# Nanobody edits against a Bacillota helix-turn-helix regulator

The target is a helix-turn-helix transcriptional regulator from Bacillota.

Target sequence: MALSDEIILIRKKGYCTQVEFAERIGVSFSTVNRWETGKMSPNVSTMKRLKAYCDALNIEFGNVEKAWLERESNPDENKENKK

Starting nanobody, numbered sequentially along the chain: QVQLQESGGGLVQAGGSLRLSCAASGNISRIFWTGWYRQAPGKERELVASILSDGDTDYADSVKGRFTISRDNAKNTVYLQMNSLKPEDTAVYYCAAPAAVPRGRGGSTYVPYLYWGQGTQVTVSS

Co-folded model of the target and the binder:
């Protein structure tokens, strides 16, 4: 599964809209939208927030983490972002 | 249940400073970060600063370098030090903390619930 799909899945497992998810993660709505449309990848800081969300809710983080790490194996993707 | 109590708001001249406090009580064990939102009249609520349990912090671009979030774990209190205040900082400031709460019986499924304080007014006059 693509990273964007994995992020949508963890949001839906917490029963959140994008606005609610942004609030629970502590990022902007536009950040969540860009993650879920594949226009941006989380940086390390926001991955920590996603992990904290998953750990607190007993959601498996491994698939999101695997997809995030594998984005480097696709040389056509240029998904550097600022914090 | 979690209860959040803000204090420290008020009226200050531009260029001045205020320190907001947010004391947390109740079932605080599953809070995974605490932060400050603000909402000016007619504007959308925005997150201005947050702090994770490990101490990692984040700030909106509009407040970077002027606002500092910190935590005193012994008091279960998060602070927002606001320096170099501008009229544009005028808003109601809300403390917020998301926590995992059980979705239903069984206790293995959780949902995130966002707890809010009552808000404290900050007014910056020119």
């Amino acid at each position: 599964m693509a990273l964007s799909d994995e992020i949508i899945l963890i949001r839906k497992k917490g029963y959140c809209t994008q606005v609610e998810f942004a609030e629970r993660i502590g990022v902007s709505f536009s950040t969540v939208n860009r993650w879920e449309t594949g226009k941006m990848s989380p940086n390390v800081s926001t991955m920590k927030r996603l992990k904290a969300y998953c750990d607190a809710l007993n959601i498996e983080f491994g698939n999101v983490e695997k997809a995030w790490l594998e984005r480097e194996s696709n040389p056509d993707e240029n998904k550097e972002n600022k914090k | 249940q979690v209860q959040l109590q803000e204090s420290g708001g008020g009226l200050v001249q531009a260029g001045g400073s205020l320190r907001l406090s947010c004391a947390a009580s109740g079932n605080i064990s599953r809070i995974f970060w605490t932060g400050w939102y603000r909402q000016a009249p007619g504007k959308e609520r925005e997150l201005v600063a947050s702090i994770l349990s490990d101490g990692d912090t984040d700030y909106a671009d509009s407040v970077k370098g002027r606002f500092t979030i910190s935590r005193d774990n012994a008091k279960n209190t998060v602070y927002l030090q606001m320096n170099s205040l501008k009229p544009e900082d005028t808003a109601v400031y809300y403390c917020a903390a998301p926590a995992a709460v059980p979705r239903g019986r069984g206790g293995s499924t959780y949902v995130p619930y966002l707890y809010w304080g009552q808000g404290t007014q900050v007014t910056v006059s020119s």

All structures and binding effects described here are inferred by computation rather than measured.

## The far end of CDR3

Step 1 applies p.Tyr110Trp + p.Leu114Met to the starting binder, where Tyr110 rests on target Leu57 and Leu114 on target Glu23. Predicted affinity rises sharply, and this design becomes the baseline. Trp110 reaches target Leu57 and Asn58, while Met114 and binder Phe32 both gain contact with target Arg24. A broader ring may cover the leucine better, and flexible methionine may suit the arginine's hydrocarbon stem, but neither edit can be credited alone.

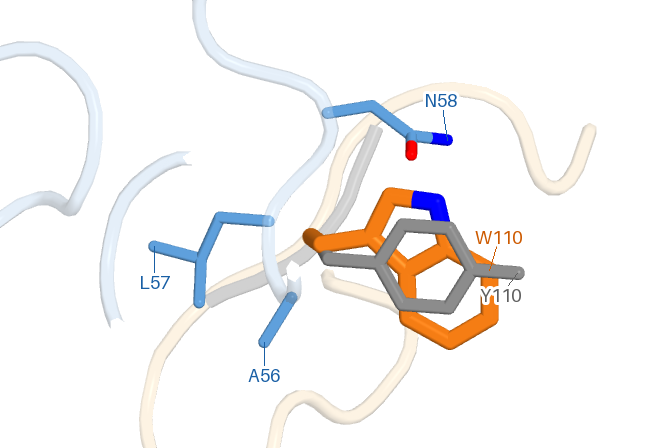
The p.Tyr110Trp edit beside target Ala56, Leu57 and Asn58, with the old side chain in gray, the new one in orange and target residues in blue. Each close-up shows one of several predicted models, with close polar atoms joined by dashes; some don't hold up in repeat predictions, and the text doesn't count them.

Step 2, p.Tyr113Ile, replaces a tyrosine that only grazes target Arg24. The modelled interaction gets stronger, and the edit is carried forward. Ile113 is just as peripheral, and binder Phe32 loses its contact with that arginine. The contacts do not explain the gain, which may come from the shape of the loop.

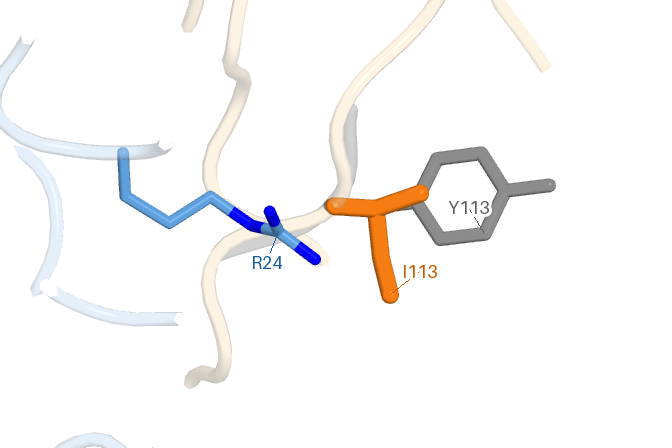
The p.Tyr113Ile edit with target Arg24.

## CDR1, CDR2 and the helix they face

In step 3, p.Asp58Asn removes a CDR2 charge that forms a salt bridge with target Arg49. Predicted affinity is essentially unchanged, so the baseline stays. Asn58 still lies against the arginine, and binder Asp56 takes over the salt bridge, which may compensate for the loss.

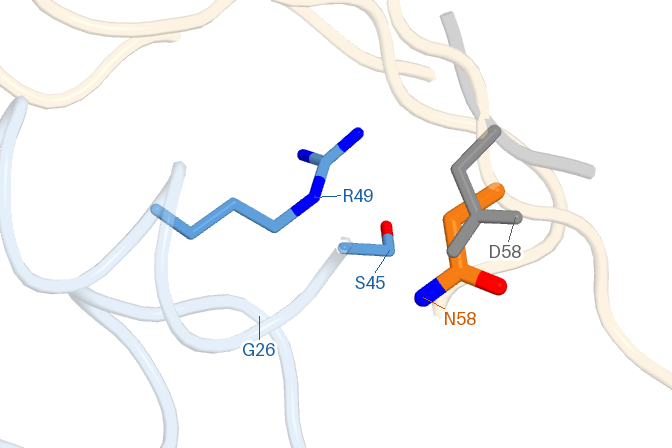
The p.Asp58Asn edit with target Gly26, Ser45 and Arg49.

Step 4 makes p.Phe32Ile in CDR1, where the ring sits on Ala52, Tyr53 and Ala56 of a target helix. The result is a better predicted binder and the new baseline. Ile32 touches the same residues, although binder Pro112 loses contact with target Tyr53. A compact, branched side chain probably fits this nonpolar patch more easily than a ring.

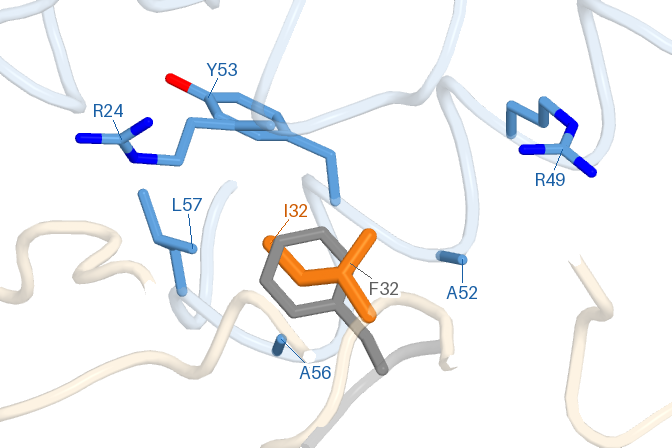
The p.Phe32Ile edit among target Arg24, Arg49, Ala52, Tyr53, Ala56 and Leu57.

Step 5 is p.Asp56Gly, at a CDR2 aspartate that now hydrogen-bonds to target Ser45 and forms a salt bridge with target Lys83. The modelled interaction gets weaker, and the edit is dropped. Gly56 makes no lasting contact, and binder Asp58 and Thr109 lose their packing against target Lys83 and Tyr15, respectively. The carboxylate appears to suit this polar, positively charged area.

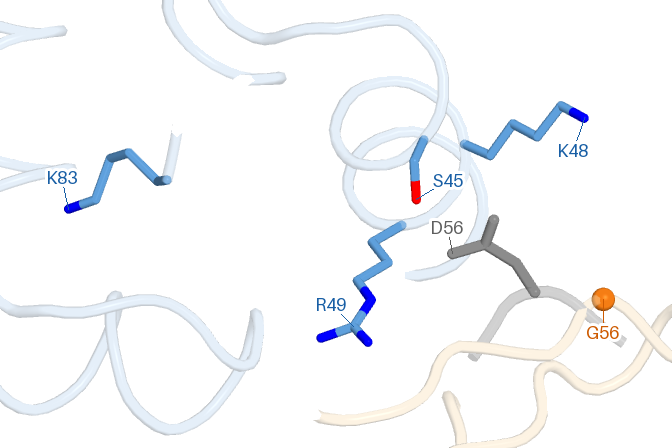
The p.Asp56Gly edit with target Ser45, Lys48, Arg49 and Lys83.

Step 6 combines p.Ser50Gln + p.Ala100Phe. In the baseline, Ser50 of CDR2 hydrogen-bonds to target Arg49, and Ala100 of CDR3 lies against target Ala56 and Leu57. Predicted affinity falls steeply. The variant cannot be placed reliably on the target, so its contacts are unknown. Both edits enlarge small interface residues, and either could cause crowding.

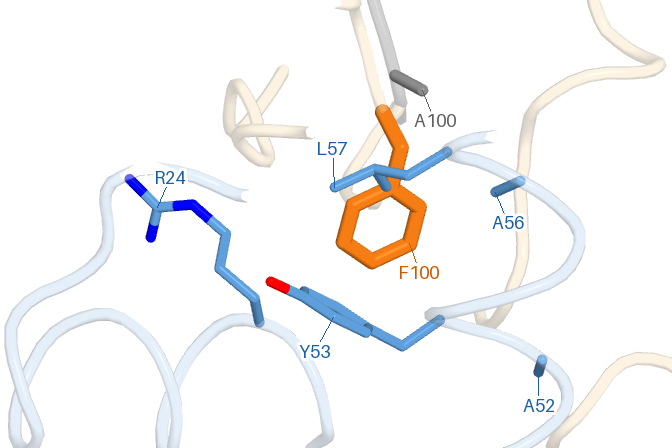
The p.Ala100Phe edit, with the variant overlaid on the earlier pose, near target Arg24, Ala52, Tyr53, Ala56 and Leu57.

In step 7, p.Arg30Ser shortens a CDR1 residue that touches target Ala56 and hydrogen-bonds to its backbone and to target Asn58. This variant is a poorer predicted binder. Ser30 holds no steady contact, and binder Leu52 loses target Lys48. Serine is probably too short to reach the end of the helix, where exposed backbone carbonyls suit arginine's hydrogen-bond donors.

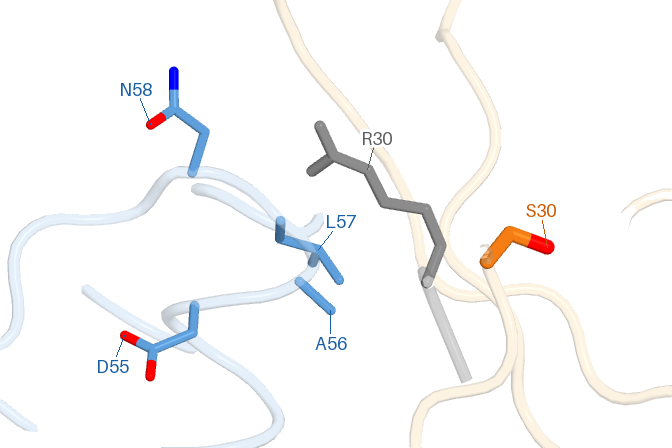
The p.Arg30Ser edit with target Asp55, Ala56, Leu57 and Asn58.

Step 8 tests p.Asp58Ser, at a residue that in the current baseline lies against target Lys83 and forms a salt bridge with it. Predicted affinity holds about level, and the baseline is retained. Ser58 merely brushes target Arg49. Together with step 3, this suggests that the charge at binder position 58 is dispensable, whichever partner it finds.

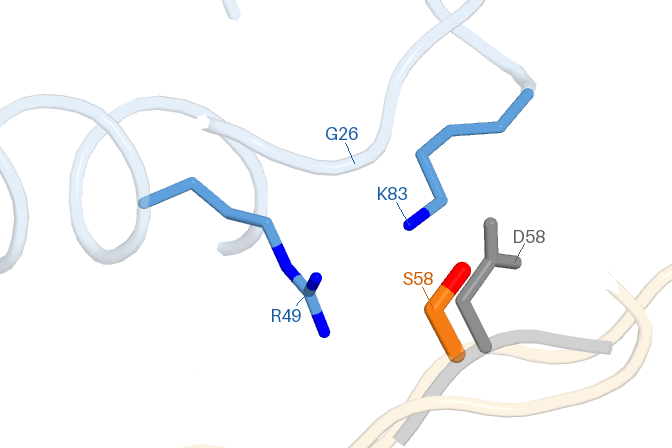
The p.Asp58Ser edit with target Gly26, Arg49 and Lys83.

## Around target Arg24 and Arg49

Step 9, p.Pro98Gly, removes a CDR3 proline ring that rests on target Arg24. The modelled interaction gets much weaker, and no dependable binding arrangement emerges. Glycine offers no side chain to the arginine and frees the backbone, so it may cost both contact and loop shape.

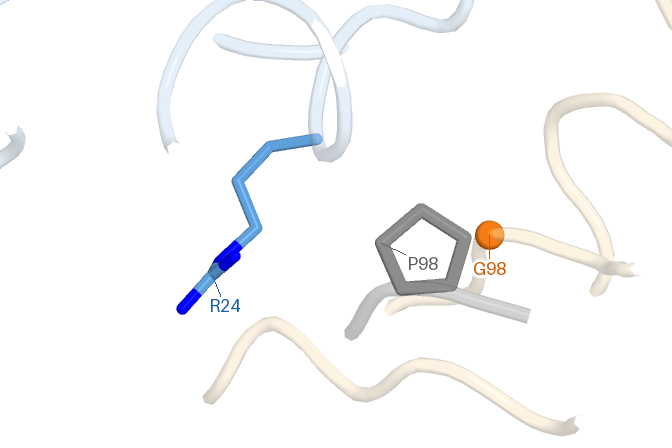
The p.Pro98Gly edit with target Arg24.

Step 10 introduces p.Pro112Leu. This CDR3 proline nestles among target Gly14, Cys16, Arg24 and Leu57, with its backbone hydrogen-bonded to Arg24. Predicted affinity falls by a wide margin. Leu112 keeps the hydrogen bond and touches target Arg24, Tyr53 and Leu57, but loses Gly14 and Cys16. Binder Arg30, Ile32 and Asp58 also lose contacts. Proline's compact ring seems to seat the loop in a way that leucine cannot.

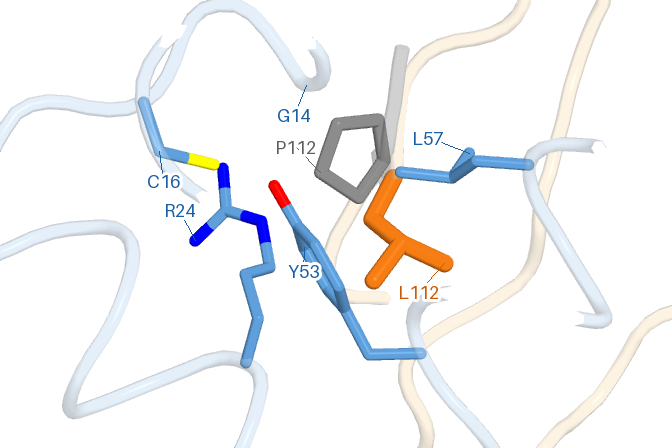
The p.Pro112Leu edit among target Gly14, Cys16, Arg24, Tyr53 and Leu57.

Step 11 pairs p.Leu52Ile + p.Asp56Trp in CDR2. Leu52 lies along target Lys48 and Arg49, while Asp56 bonds to target Ser45 and Lys83. The design is a far poorer predicted binder. Ile52 trades target Arg49 for Ala52, and Trp56 spreads over target Ser45, Lys48 and Arg49 without the former polar bonds. Losing the aspartate plausibly contributes, as in step 5, but the isoleucine's share is unknown.

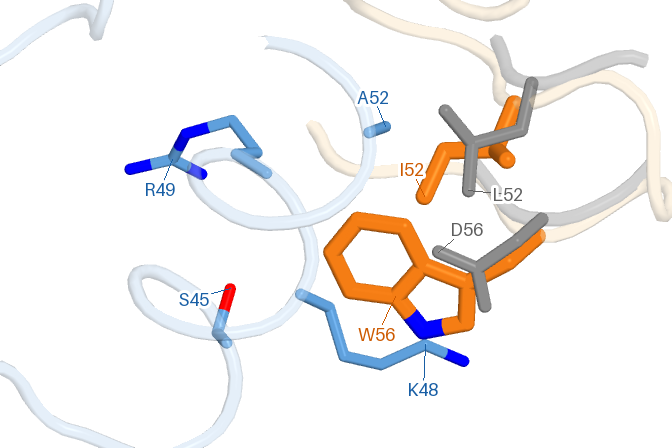
The p.Leu52Ile + p.Asp56Trp edits, with the old binder overlaid on the new pose, near target Ser45, Lys48, Arg49 and Ala52.

## CDR3 beside target Tyr15 and Leu57

In step 12, p.Arg103Pro replaces a CDR3 arginine that leans on Tyr15, in a target loop. The modelled interaction gets weaker. Pro103 has no persistent contact with the target. A long cationic side chain can lie across an aromatic ring, whereas proline lacks that reach and may also distort CDR3.

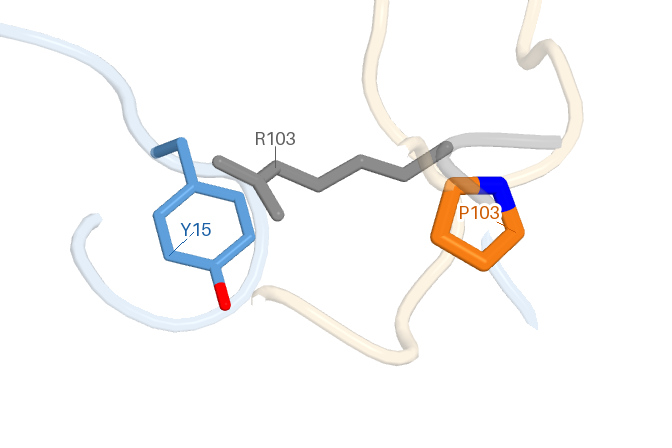
The p.Arg103Pro edit with target Tyr15.

Step 13 restores the starting residues with p.Trp110Tyr + p.Ile113Tyr. In the baseline, Trp110 covers target Leu57 and Ile113 skims target Arg24. Predicted affinity falls substantially. Tyr110 touches target Leu57 and Asn58, Tyr113 stays marginal, and binder Asp58 and Thr109 lose packing contacts. The result agrees with step 2 and is compatible with a benefit from tryptophan. Since tyrosine also reaches target Asn58, that contact is unlikely to explain the gain in step 1.

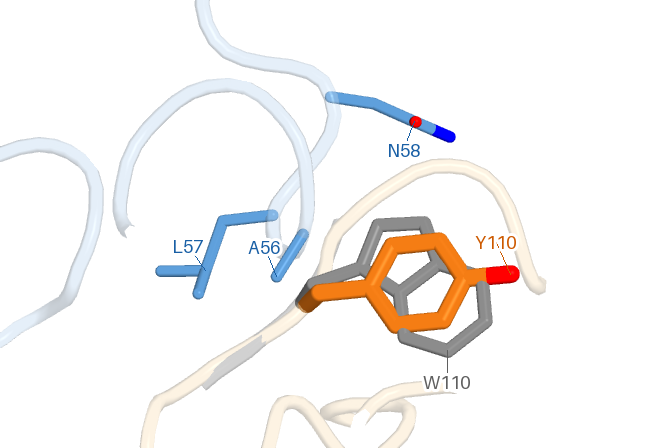
The p.Trp110Tyr edit with target Ala56, Leu57 and Asn58.

Step 14, p.Arg103Lys, again alters the binder residue lying against target Tyr15. The modelled interaction is about as strong as before, and the baseline keeps arginine. Lys103 preserves the contact. Set beside the proline result, this suggests that a long, positively charged side chain serves here, though length and charge are not tested separately.

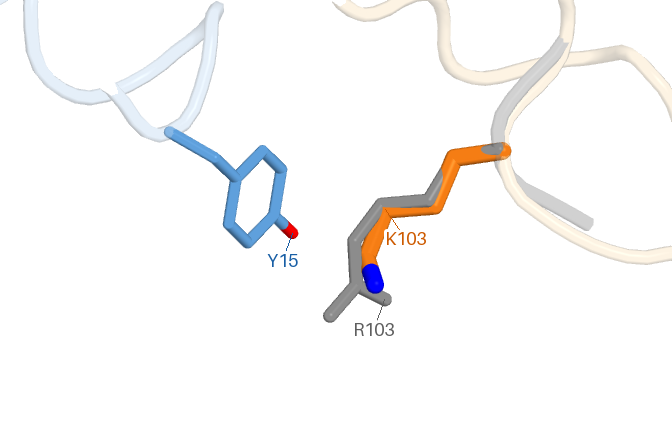
The p.Arg103Lys edit with target Tyr15.

## CDR3 and CDR2 along the target helices

Step 15 brings together p.Pro98Leu + p.Thr109Gly, at CDR3 residues that touch target Arg24 and Tyr15, respectively. A much poorer predicted binder results. Leu98 still meets the arginine, but Gly109 loses the tyrosine, and binder Arg30 and Ile32 lose target Asn58 and Tyr53, respectively. New contacts from binder Trp33 and Asp58 do not make up the difference. Either edit could loosen or reshape CDR3.

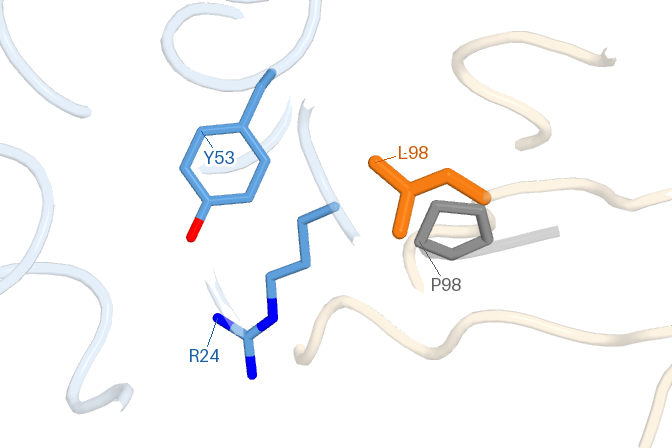
The p.Pro98Leu edit with target Arg24 and Tyr53.

Step 16 makes p.Ala100Gln + p.Met114Leu. Ala100 sits against target Ala56 and Leu57, and Met114 against target Glu23 and Arg24. Predicted affinity falls heavily, and the complex has no trustworthy pose. The starting design binds in a defined pose with Leu114 in the model, so suspicion rests on Gln100. As in step 6, a larger residue at this position may not fit, although neither step isolates it.

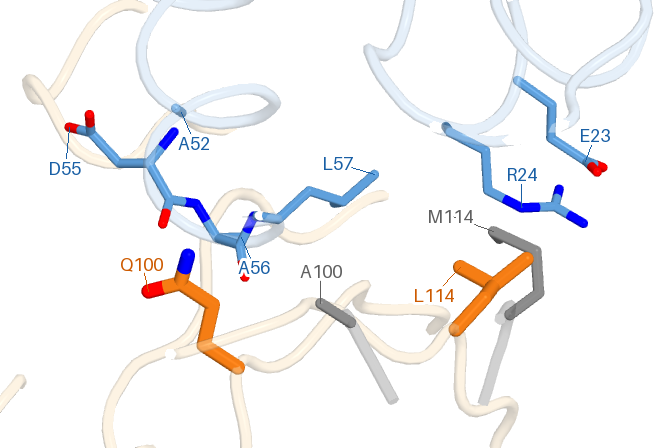
The p.Ala100Gln + p.Met114Leu edits, with the variant overlaid on the earlier pose, near target Glu23, Arg24, Ala52, Asp55, Ala56 and Leu57.

In step 17, p.Pro98Ser + p.Met114Leu replaces the proline on target Arg24 and the methionine on target Glu23 and Arg24. Predicted affinity shows no clear change, and the baseline stands. Leu114 keeps the methionine's partners, while Ser98 touches the arginine and adds a hydrogen bond to its backbone. That bond, which glycine and leucine side chains cannot make, may offset the loss of proline. Leucine also appears acceptable at position 114, strengthening the case against Gln100 in step 16.

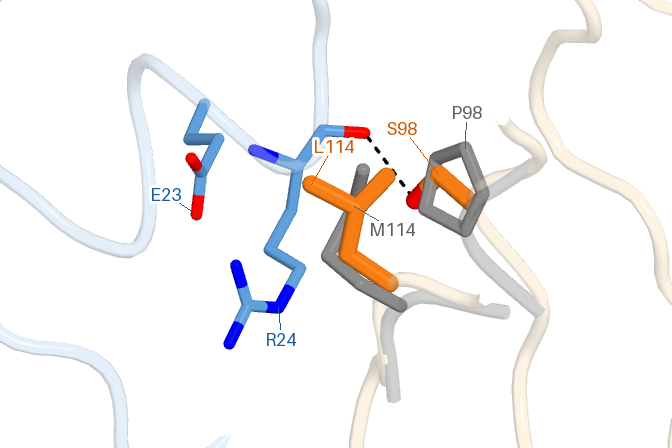
The p.Pro98Ser + p.Met114Leu edits with target Glu23 and Arg24.

Step 18 applies p.Leu52Phe + p.Val111Thr. Leu52 in CDR2 contacts target Lys48 and Arg49, and Val111 in CDR3 contacts target Tyr15. The modelled interaction becomes far weaker. Phe52 retains only the arginine, and Thr111 exchanges the tyrosine contact for a hydrogen bond to the backbone of target Gly14. Binder Ile32, Trp33 and Leu47 lose packing against target Ala52, Arg24 and Gly26, respectively. The bulkier ring may displace the binder, or the hydroxyl may disturb CDR3; the pair leaves this unresolved.

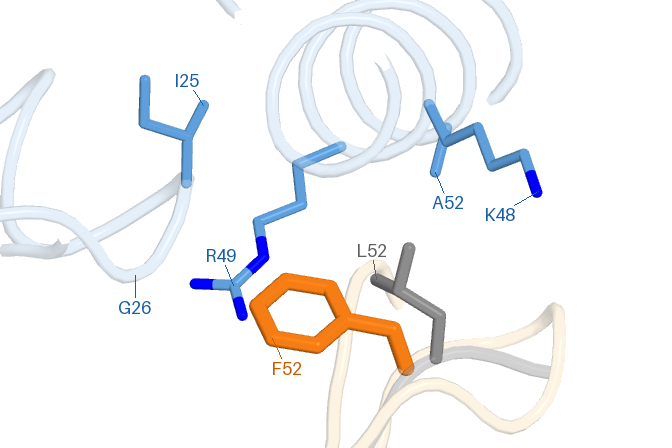
The p.Leu52Phe edit with target Ile25, Gly26, Lys48, Arg49 and Ala52.

## The resulting design

The best design overall is the baseline from step 4, carrying p.Phe32Ile + p.Tyr110Trp + p.Tyr113Ile + p.Leu114Met. It is a far better predicted binder than the starting nanobody, and its interface is modelled with confidence.

Final sequence: QVQLQESGGGLVQAGGSLRLSCAASGNISRIIWTGWYRQAPGKERELVASILSDGDTDYADSVKGRFTISRDNAKNTVYLQMNSLKPEDTAVYYCAAPAAVPRGRGGSTWVPIMYWGQGTQVTVSS

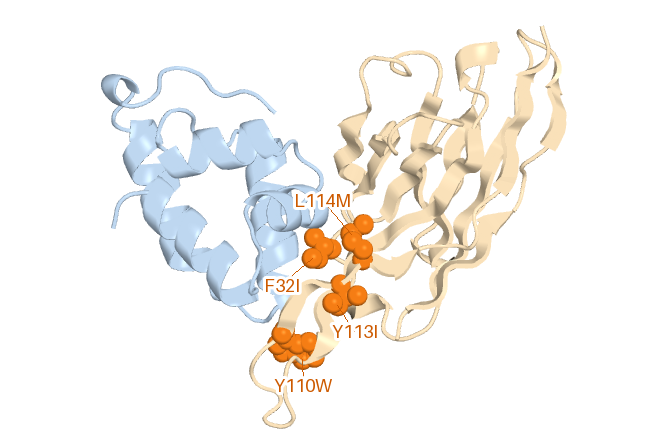
The whole final complex, with the target in pale blue, the binder in pale orange and side chains that differ from the start as orange spheres.

## What the predictions favor

The predictions favor close nonpolar packing on target Ala52, Tyr53, Ala56 and Leu57. On the binder, this means isoleucine over phenylalanine at 32, and probably a small residue at 100 and tryptophan at 110. Around target Arg24, they favor proline at binder position 112, proline or possibly serine at 98, methionine or leucine at 114, and isoleucine over tyrosine at 113. Binder Trp33 and framework Leu47 also contact the target Arg24 to Gly26 stretch, but are never varied.

At the edges, the favored binder residues are Arg30 for the helix end at target Ala56, Asp56 for target Ser45 and Lys83, and arginine or lysine at 103 for target Tyr15. Binder position 58 tolerates aspartate, asparagine or serine. Binder Ser50, Leu52, Thr109 and Val111 are best retained, though the evidence comes only from paired edits.

The predictions argue against glycine at binder positions 56 and 98, serine at 30, proline at 103 and leucine at 112. They also suggest avoiding extra bulk at 50, 52, 56 and 100, since new contact alone does not ensure higher predicted affinity.